What makes a better nanobody against UPF0250 protein COB30_24000

The target is the UPF0250 protein COB30_24000 from an Ectothiorhodospiraceae bacterium, possibly just one domain of it. Its binding site spans helical residues, neighbouring strands and surrounding loops. The binder is a 125-residue nanobody. All structures and outcomes here are computed, and none has been measured.

Target sequence: MSTDDTDNNGKNNGINNGNNGDRATNRNHSDDLESVIKYPCEFPVKAMGKNDAQLEAAVLDIIHRHAPGLKEGAIKTRPSSNGKYLSITITITAQNRAQLDAIYQELTDCERVLMAL

Starting nanobody: EVQLLESGGGLVQPGGSLRLSCAASGRTSSIKRMGWFRQAPGKGREFVATINRSGTSTYYGDSVKGRFTISRDNSKNTAYLQMNSLRAEDTAVYYCAALAKGRPVTPGGSRGSYWGQGTQVTVSS

Numbering runs sequentially along each chain, without an antibody scheme. Each round mutates the incumbent, the best nanobody so far, and is compared with it.

Round 1. Arg111→Pro/Ser113→Val alters the nanobody's CDR3, where Arg111 rests on the target's Phe43 and Leu117, and Ser113 hydrogen-bonds to the target's Ala116 backbone. Would you keep this variant or drop it? Drop it; predicted binding suffers. No reliable pose emerges. Proline constrains the backbone and valine adds branched bulk, but this round cannot separate their effects.

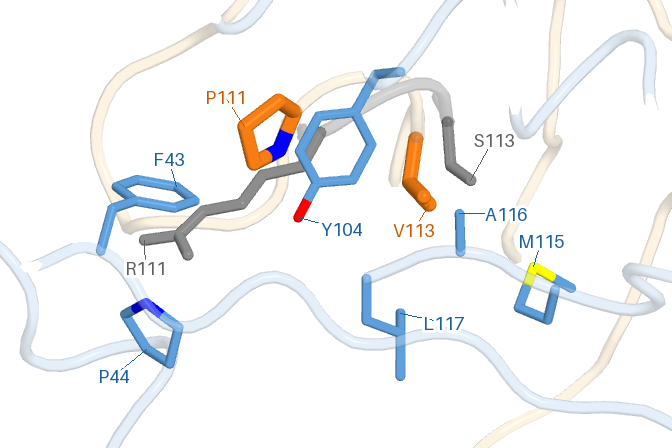
Arg111→Pro/Ser113→Val near the target's Phe43, Ala116 and Leu117, with old side chains gray, new ones orange and target residues blue. These views use one predicted model apiece and draw its polar contacts as dashes; the text goes by what most predictions agree on, which may be fewer bonds.

Round 2. Arg111→Pro alone replaces the arginine lying against the target's Phe43 and Leu117. Does it reduce affinity? No, predicted affinity seems about steady, and the incumbent stays. In a shifted pose, proline meets the target's Phe43 and Tyr104, while the nanobody's Arg103 loses its hydrogen bond to the target's Ser30. Since proline is tolerated, valine probably caused the previous setback.

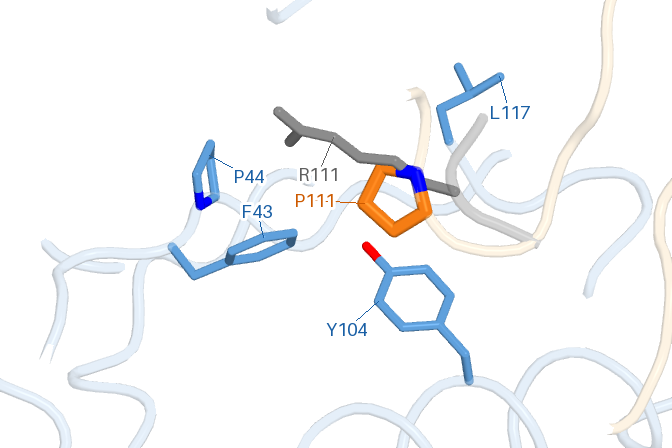
Arg111→Pro beside the target's Phe43, Tyr104 and Leu117.

Round 3. Ala100→Arg/Arg111→Trp enlarges two CDR3 residues. Ala100 only grazes the target's Thr108, while Arg111 covers its Phe43 and Leu117. Which direction does affinity move? Downward, in the prediction. The complex is too uncertain to show new contacts. Tryptophan might seem suited to a hydrophobic patch, but either larger side chain could crowd the loop.

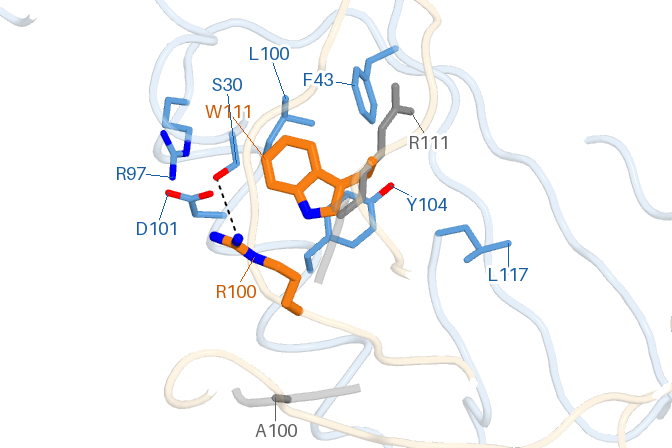
Ala100→Arg/Arg111→Trp with the target's Phe43, Tyr104 and Leu117.

Round 4. Tyr59→Phe/Gly112→Met changes a CDR2 tyrosine nestled against the target's Lys50, Tyr85 and Leu114, and a CDR3 glycine that brushes its Tyr104 and Thr108. Is this one to keep or drop? Drop it; modelled binding weakens. The nanobody has no dependable placement. Filling the glycine's space may obstruct the fit, though the missing tyrosine hydroxyl could also matter.

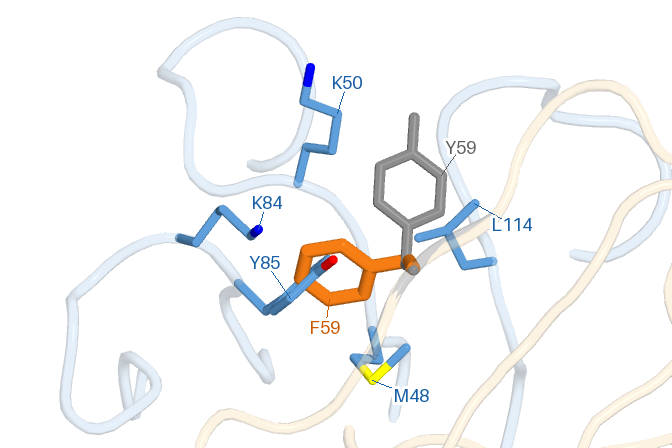
Tyr59→Phe overlaid on the earlier pose, near the target's Lys50, Tyr85 and Leu114.

Round 5. Gly102→Phe adds a ring where the CDR3 backbone hydrogen-bonds to the target's Gln105. Does it lower affinity? Yes, computed affinity seems to decrease, and the pose becomes uncertain. This mutation acts alone, so the loop probably needs either the room glycine leaves or the unusual backbone angles it allows.

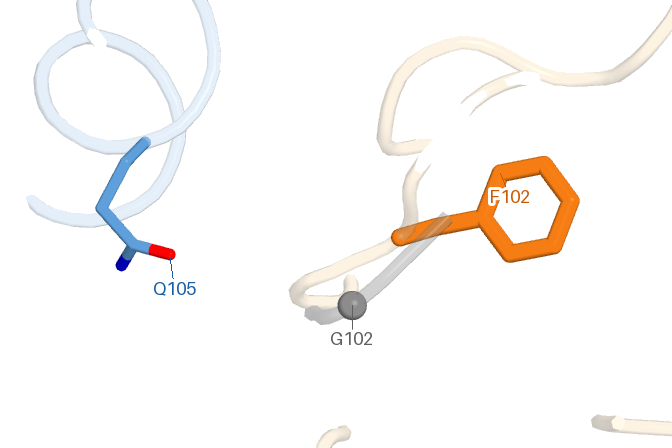
Gly102→Phe beside the target's Gln105.

Round 6. Lys32→Phe/Thr106→Pro replaces a CDR1 lysine that leans on the target's Thr108 and hydrogen-bonds to its backbone, plus a CDR3 threonine touching the target's Ser30. Which way does affinity go? Downward, by prediction, with no trustworthy pose. Phenylalanine cannot supply lysine's hydrogen bond, and proline may bend the loop unfavorably; either could be responsible.

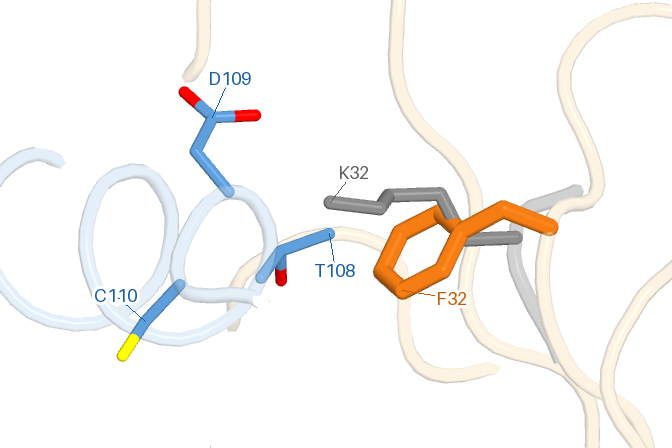
Lys32→Phe overlaid on the earlier pose, near the target's Thr108, Asp109 and Cys110.

Round 7. Arg103→Lys/Ser113→Ala changes two CDR3 hydrogen-bonding residues: Arg103 reaches the target's Ser30, and Ser113 its Ala116 backbone. Would you keep it or drop it? Keep it; predicted binding improves, making this the incumbent. The pose shifts, Lys103 has no lasting target contact, and Ala113 skims the target's Met115 and Ala116. The nanobody's Trp115 also leaves the target's Leu117. These contacts do not explain the gain, but both hydrogen bonds appear dispensable.

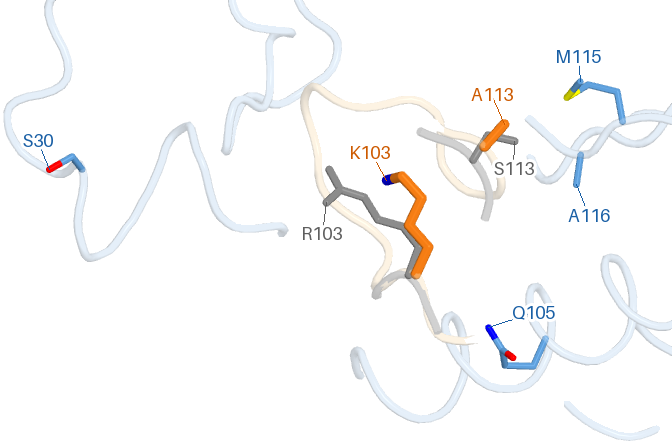
Arg103→Lys/Ser113→Ala with the target's Ser30, Met115 and Ala116.

Round 8. Lys32→Phe/Val105→Phe introduces two aromatic rings. Lys32 now touches the target's Thr108 and bonds to its Asp109 backbone. Val105, in CDR3, sits among the target's Phe43, Leu100 and Tyr104, with a backbone hydrogen bond to its Asp101. Does this reduce affinity? Yes, predicted affinity falls sharply, and no credible pose remains. The ring may overfill valine's pocket, although the lysine's loss clouds that reading.

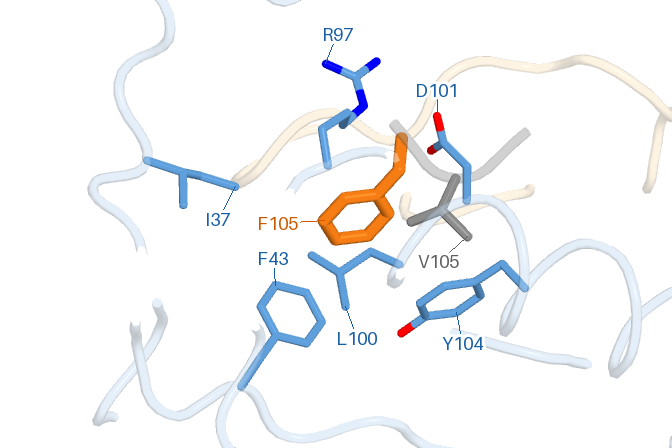
Val105→Phe among the target's Phe43, Leu100, Asp101 and Tyr104.

Round 9. Gly102→Ala/Gly112→Arg replaces two CDR3 glycines. The first bonds through its backbone to the target's Gln105; the second lightly touches the target's Tyr104, Thr108 and Ala116. Where does affinity move? Far downward, in the model, with the pose unresolved. Neither mutation is isolated, but the result fits the earlier suggestion that these spots lack room for side chains.

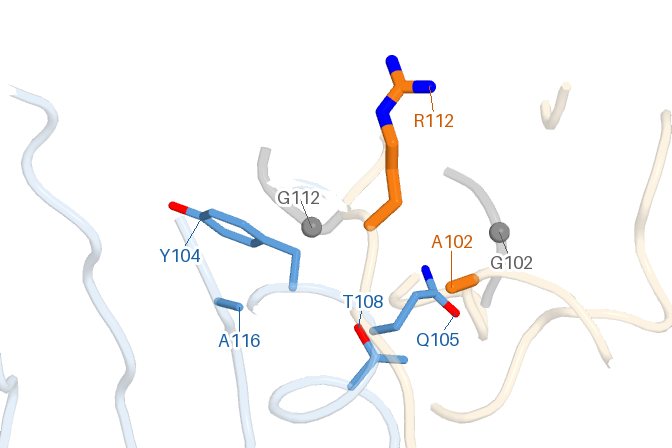
Gly102→Ala/Gly112→Arg overlaid on the earlier pose, near the target's Tyr104, Gln105, Thr108 and Ala116.

Round 10. Tyr59→Ile/Val105→Thr removes the ring against the target's Lys50, Tyr85 and Leu114, and changes the valine held by its Phe43, Leu100 and Tyr104. Keep or drop? Drop it; expected binding suffers greatly, and no convincing complex forms. Isoleucine lacks tyrosine's broad face, while threonine brings a hydroxyl into a nonpolar pocket. Either could account for the loss.

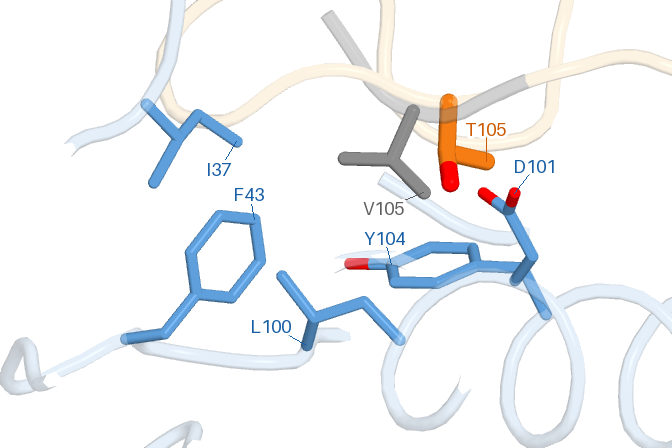
Val105→Thr overlaid on the earlier pose, among the target's Phe43, Leu100 and Tyr104.

Round 11. Arg111→Pro returns, now alongside Lys103 and Ala113, with the arginine lying on the target's Phe43, Tyr104 and Leu117. Does it reduce affinity? No, predicted affinity rises substantially, and this becomes the incumbent. Proline keeps those partners in a shifted pose, and the nanobody's Trp115 regains the target's Leu117. A compact, uncharged ring plausibly suits this hydrophobic patch and steadies the loop. Since it was neutral in round 2, its benefit apparently depends on one or both round 7 mutations.

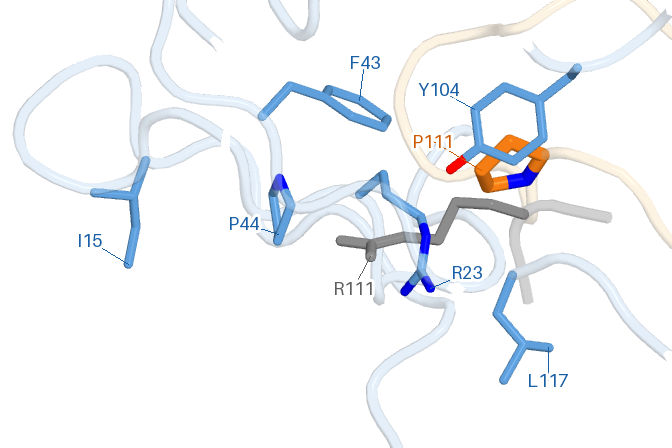
Arg111→Pro against the target's Phe43, Tyr104 and Leu117.

Round 12. Gly109→Glu/Pro111→Asp puts two acids into CDR3. Gly109 scarcely touches the target's Gly10, while Pro111 rests on its Phe43, Tyr104 and Leu117. Which direction does affinity take? Steeply downward, as computed. The pose moves, Glu109 finds no stable partner, and Asp111 only skims the patch. The nanobody's Pro107 also leaves the target's Ser35 and Val36. A carboxylate probably suits proline's nonpolar site poorly, though glutamate may contribute.

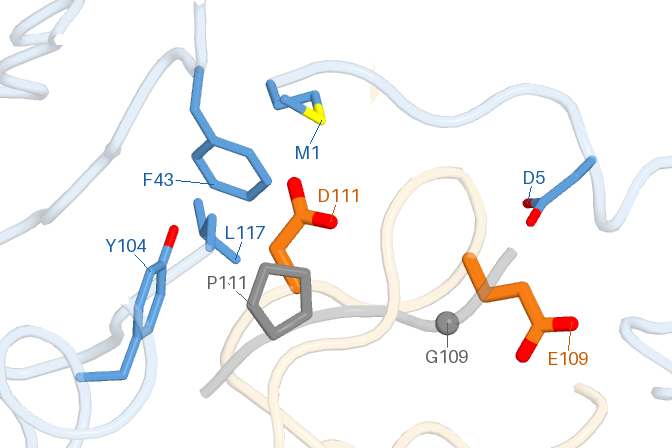
Gly109→Glu/Pro111→Asp near the target's Phe43, Tyr104 and Leu117, with the old binder overlaid on the new pose.

Round 13. Lys101→Ser/Ala113→Leu changes a CDR3 lysine that forms a salt bridge with the target's Asp109, and the alanine now resting on the target's Met115. Would you keep this pair? No; predicted binding suffers badly, with no reliable pose. Serine cannot make the salt bridge, and leucine may be too large, as valine seemed to be at that position.

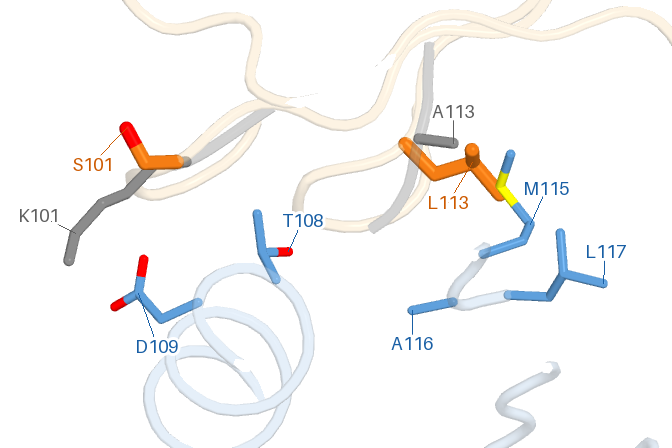
Lys101→Ser/Ala113→Leu overlaid on the earlier pose, near the target's Asp109, Met115 and Ala116.

Round 14. Lys32→Arg swaps the CDR1 side chain touching the target's Thr108. Does affinity decrease? No, modelled affinity seems about steady, so the incumbent stays. Arginine hydrogen-bonds to the target's backbone at Thr108, Cys110 and Val113 and forms a salt bridge with its Glu111. However, the pose shifts and the nanobody's Lys101 loses its salt bridge to the target's Asp109. The gains and losses may cancel.

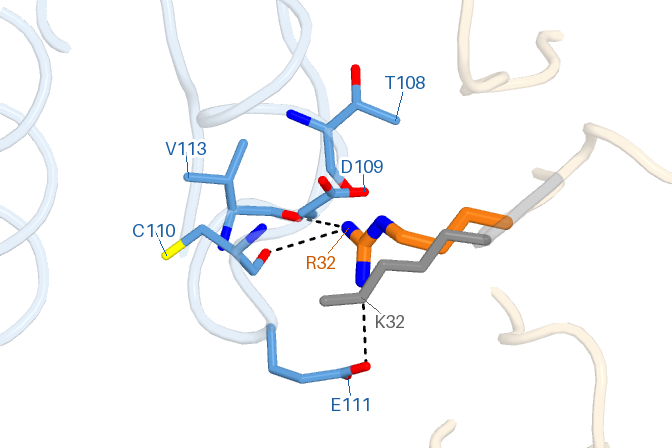
Lys32→Arg with the target's Thr108, Cys110, Glu111 and Val113.

Round 15. Leu99→Ile reshapes a CDR3 side chain lying against the target's Thr108 and Ala116. Which way does affinity move? Far downward, in the prediction. Isoleucine touches the target's Thr108 and Met115 in a shifted pose, and the nanobody's Lys101 stops packing against the target's Asp109. These modest changes hardly explain so large a fall; branching next to the backbone may distort the loop.

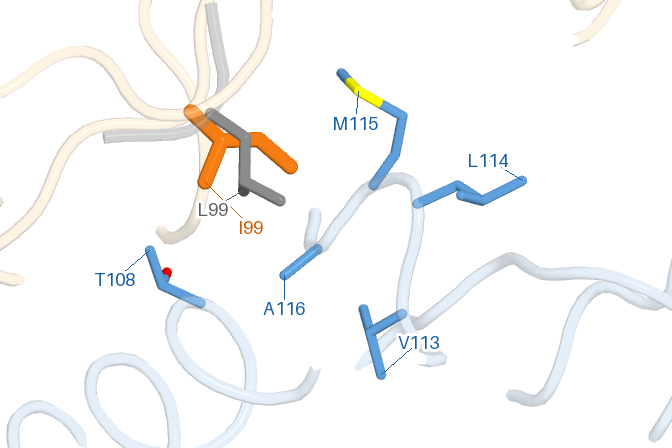
Leu99→Ile near the target's Thr108, Met115 and Ala116.

Round 16. Val105→Glu/Thr106→Ser changes the valine enclosed by the target's Phe43, Leu100 and Tyr104, and a threonine that now grazes the target's Ile37. Is it one to keep or drop? Drop it; computed binding weakens greatly. Neither new residue holds a steady contact, and in the altered pose the nanobody's Pro107 leaves the target's Ser35 and Val36. Burying a charge in valine's pocket is the likelier problem, though serine is not tested separately.

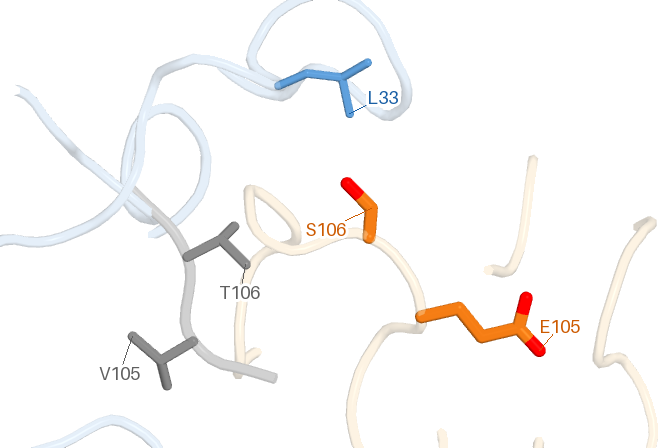
Val105→Glu/Thr106→Ser near the target's Leu33, with the old binder overlaid on the new pose.

Round 17. Leu99→Lys/Thr106→Asp puts charges into CDR3, where Leu99 meets the target's Thr108 and Ala116, and Thr106 brushes its Ile37. Does this reduce affinity? No, predicted affinity increases, and the variant becomes the incumbent. The pose shifts, and Lys99 hydrogen-bonds to the target's backbone at Thr108, Cys110 and Val113, plausibly satisfying carbonyls around a helix end. Asp106 bonds to the target's Ser35, Tyr39 and Val36 backbone, and through its own backbone to the target's Arg97. Both charges find polar partners, so either or both may drive the gain.

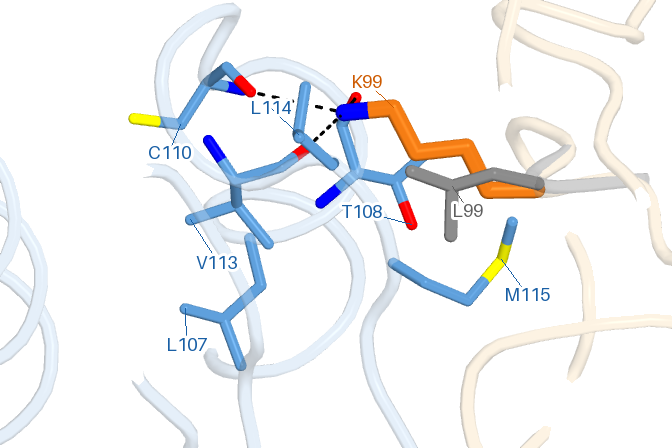
Leu99→Lys near the target's Thr108, Cys110 and Val113, with the old binder overlaid on the new pose.

The best design overall carries Leu99→Lys/Arg103→Lys/Thr106→Asp/Arg111→Pro/Ser113→Ala, all in CDR3. It is predicted to bind far better than the start, with a confidently modelled interface.

Final nanobody: EVQLLESGGGLVQPGGSLRLSCAASGRTSSIKRMGWFRQAPGKGREFVATINRSGTSTYYGDSVKGRFTISRDNSKNTAYLQMNSLRAEDTAVYYCAAKAKGKPVDPGGSPGAYWGQGTQVTVSS

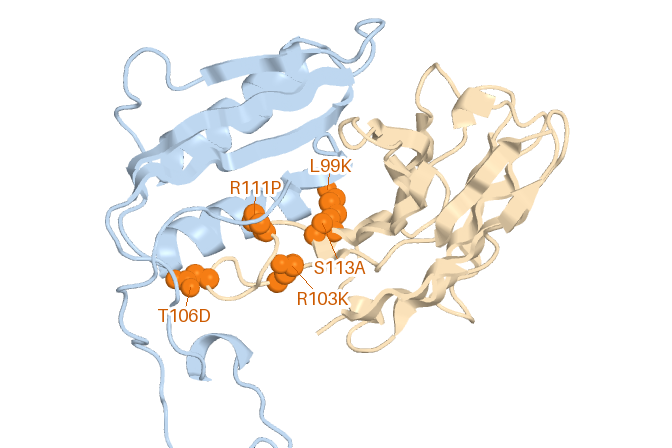
The whole final complex, with the target pale blue, the binder pale orange and side chains that differ from the start as orange spheres.

What does this target want from a binder? The predictions favor compact nonpolar side chains on its hydrophobic surface: the nanobody's Val105 among the target's Phe43, Leu100 and Tyr104, Pro111 on the target's Phe43, Tyr104 and Leu117, and a small Ala113 against the target's Met115. The nanobody's aromatic Phe37, Phe47, Tyr59 and Trp115 cover the target's strands, although only Tyr59 was varied.

Around that core, they favor charges with specific partners: the nanobody's Lys99 reaching the target's backbone at Thr108, Cys110 and Val113, Lys101 pairing with the target's Asp109, and Asp106 meeting the target's Ser35 and Tyr39. At nanobody position 32, lysine and arginine fare alike.

The clearest things to avoid in the nanobody are isoleucine at 99, phenylalanine at 102 and valine at 113. Paired mutations also argue, less firmly, against bulky or polar replacements at 105, acid or tryptophan at 111, phenylalanine at 32, and replacing Tyr59 or Gly112. The predictions reward fit over size, and a mutation that is neutral in one loop can help once its neighbours change.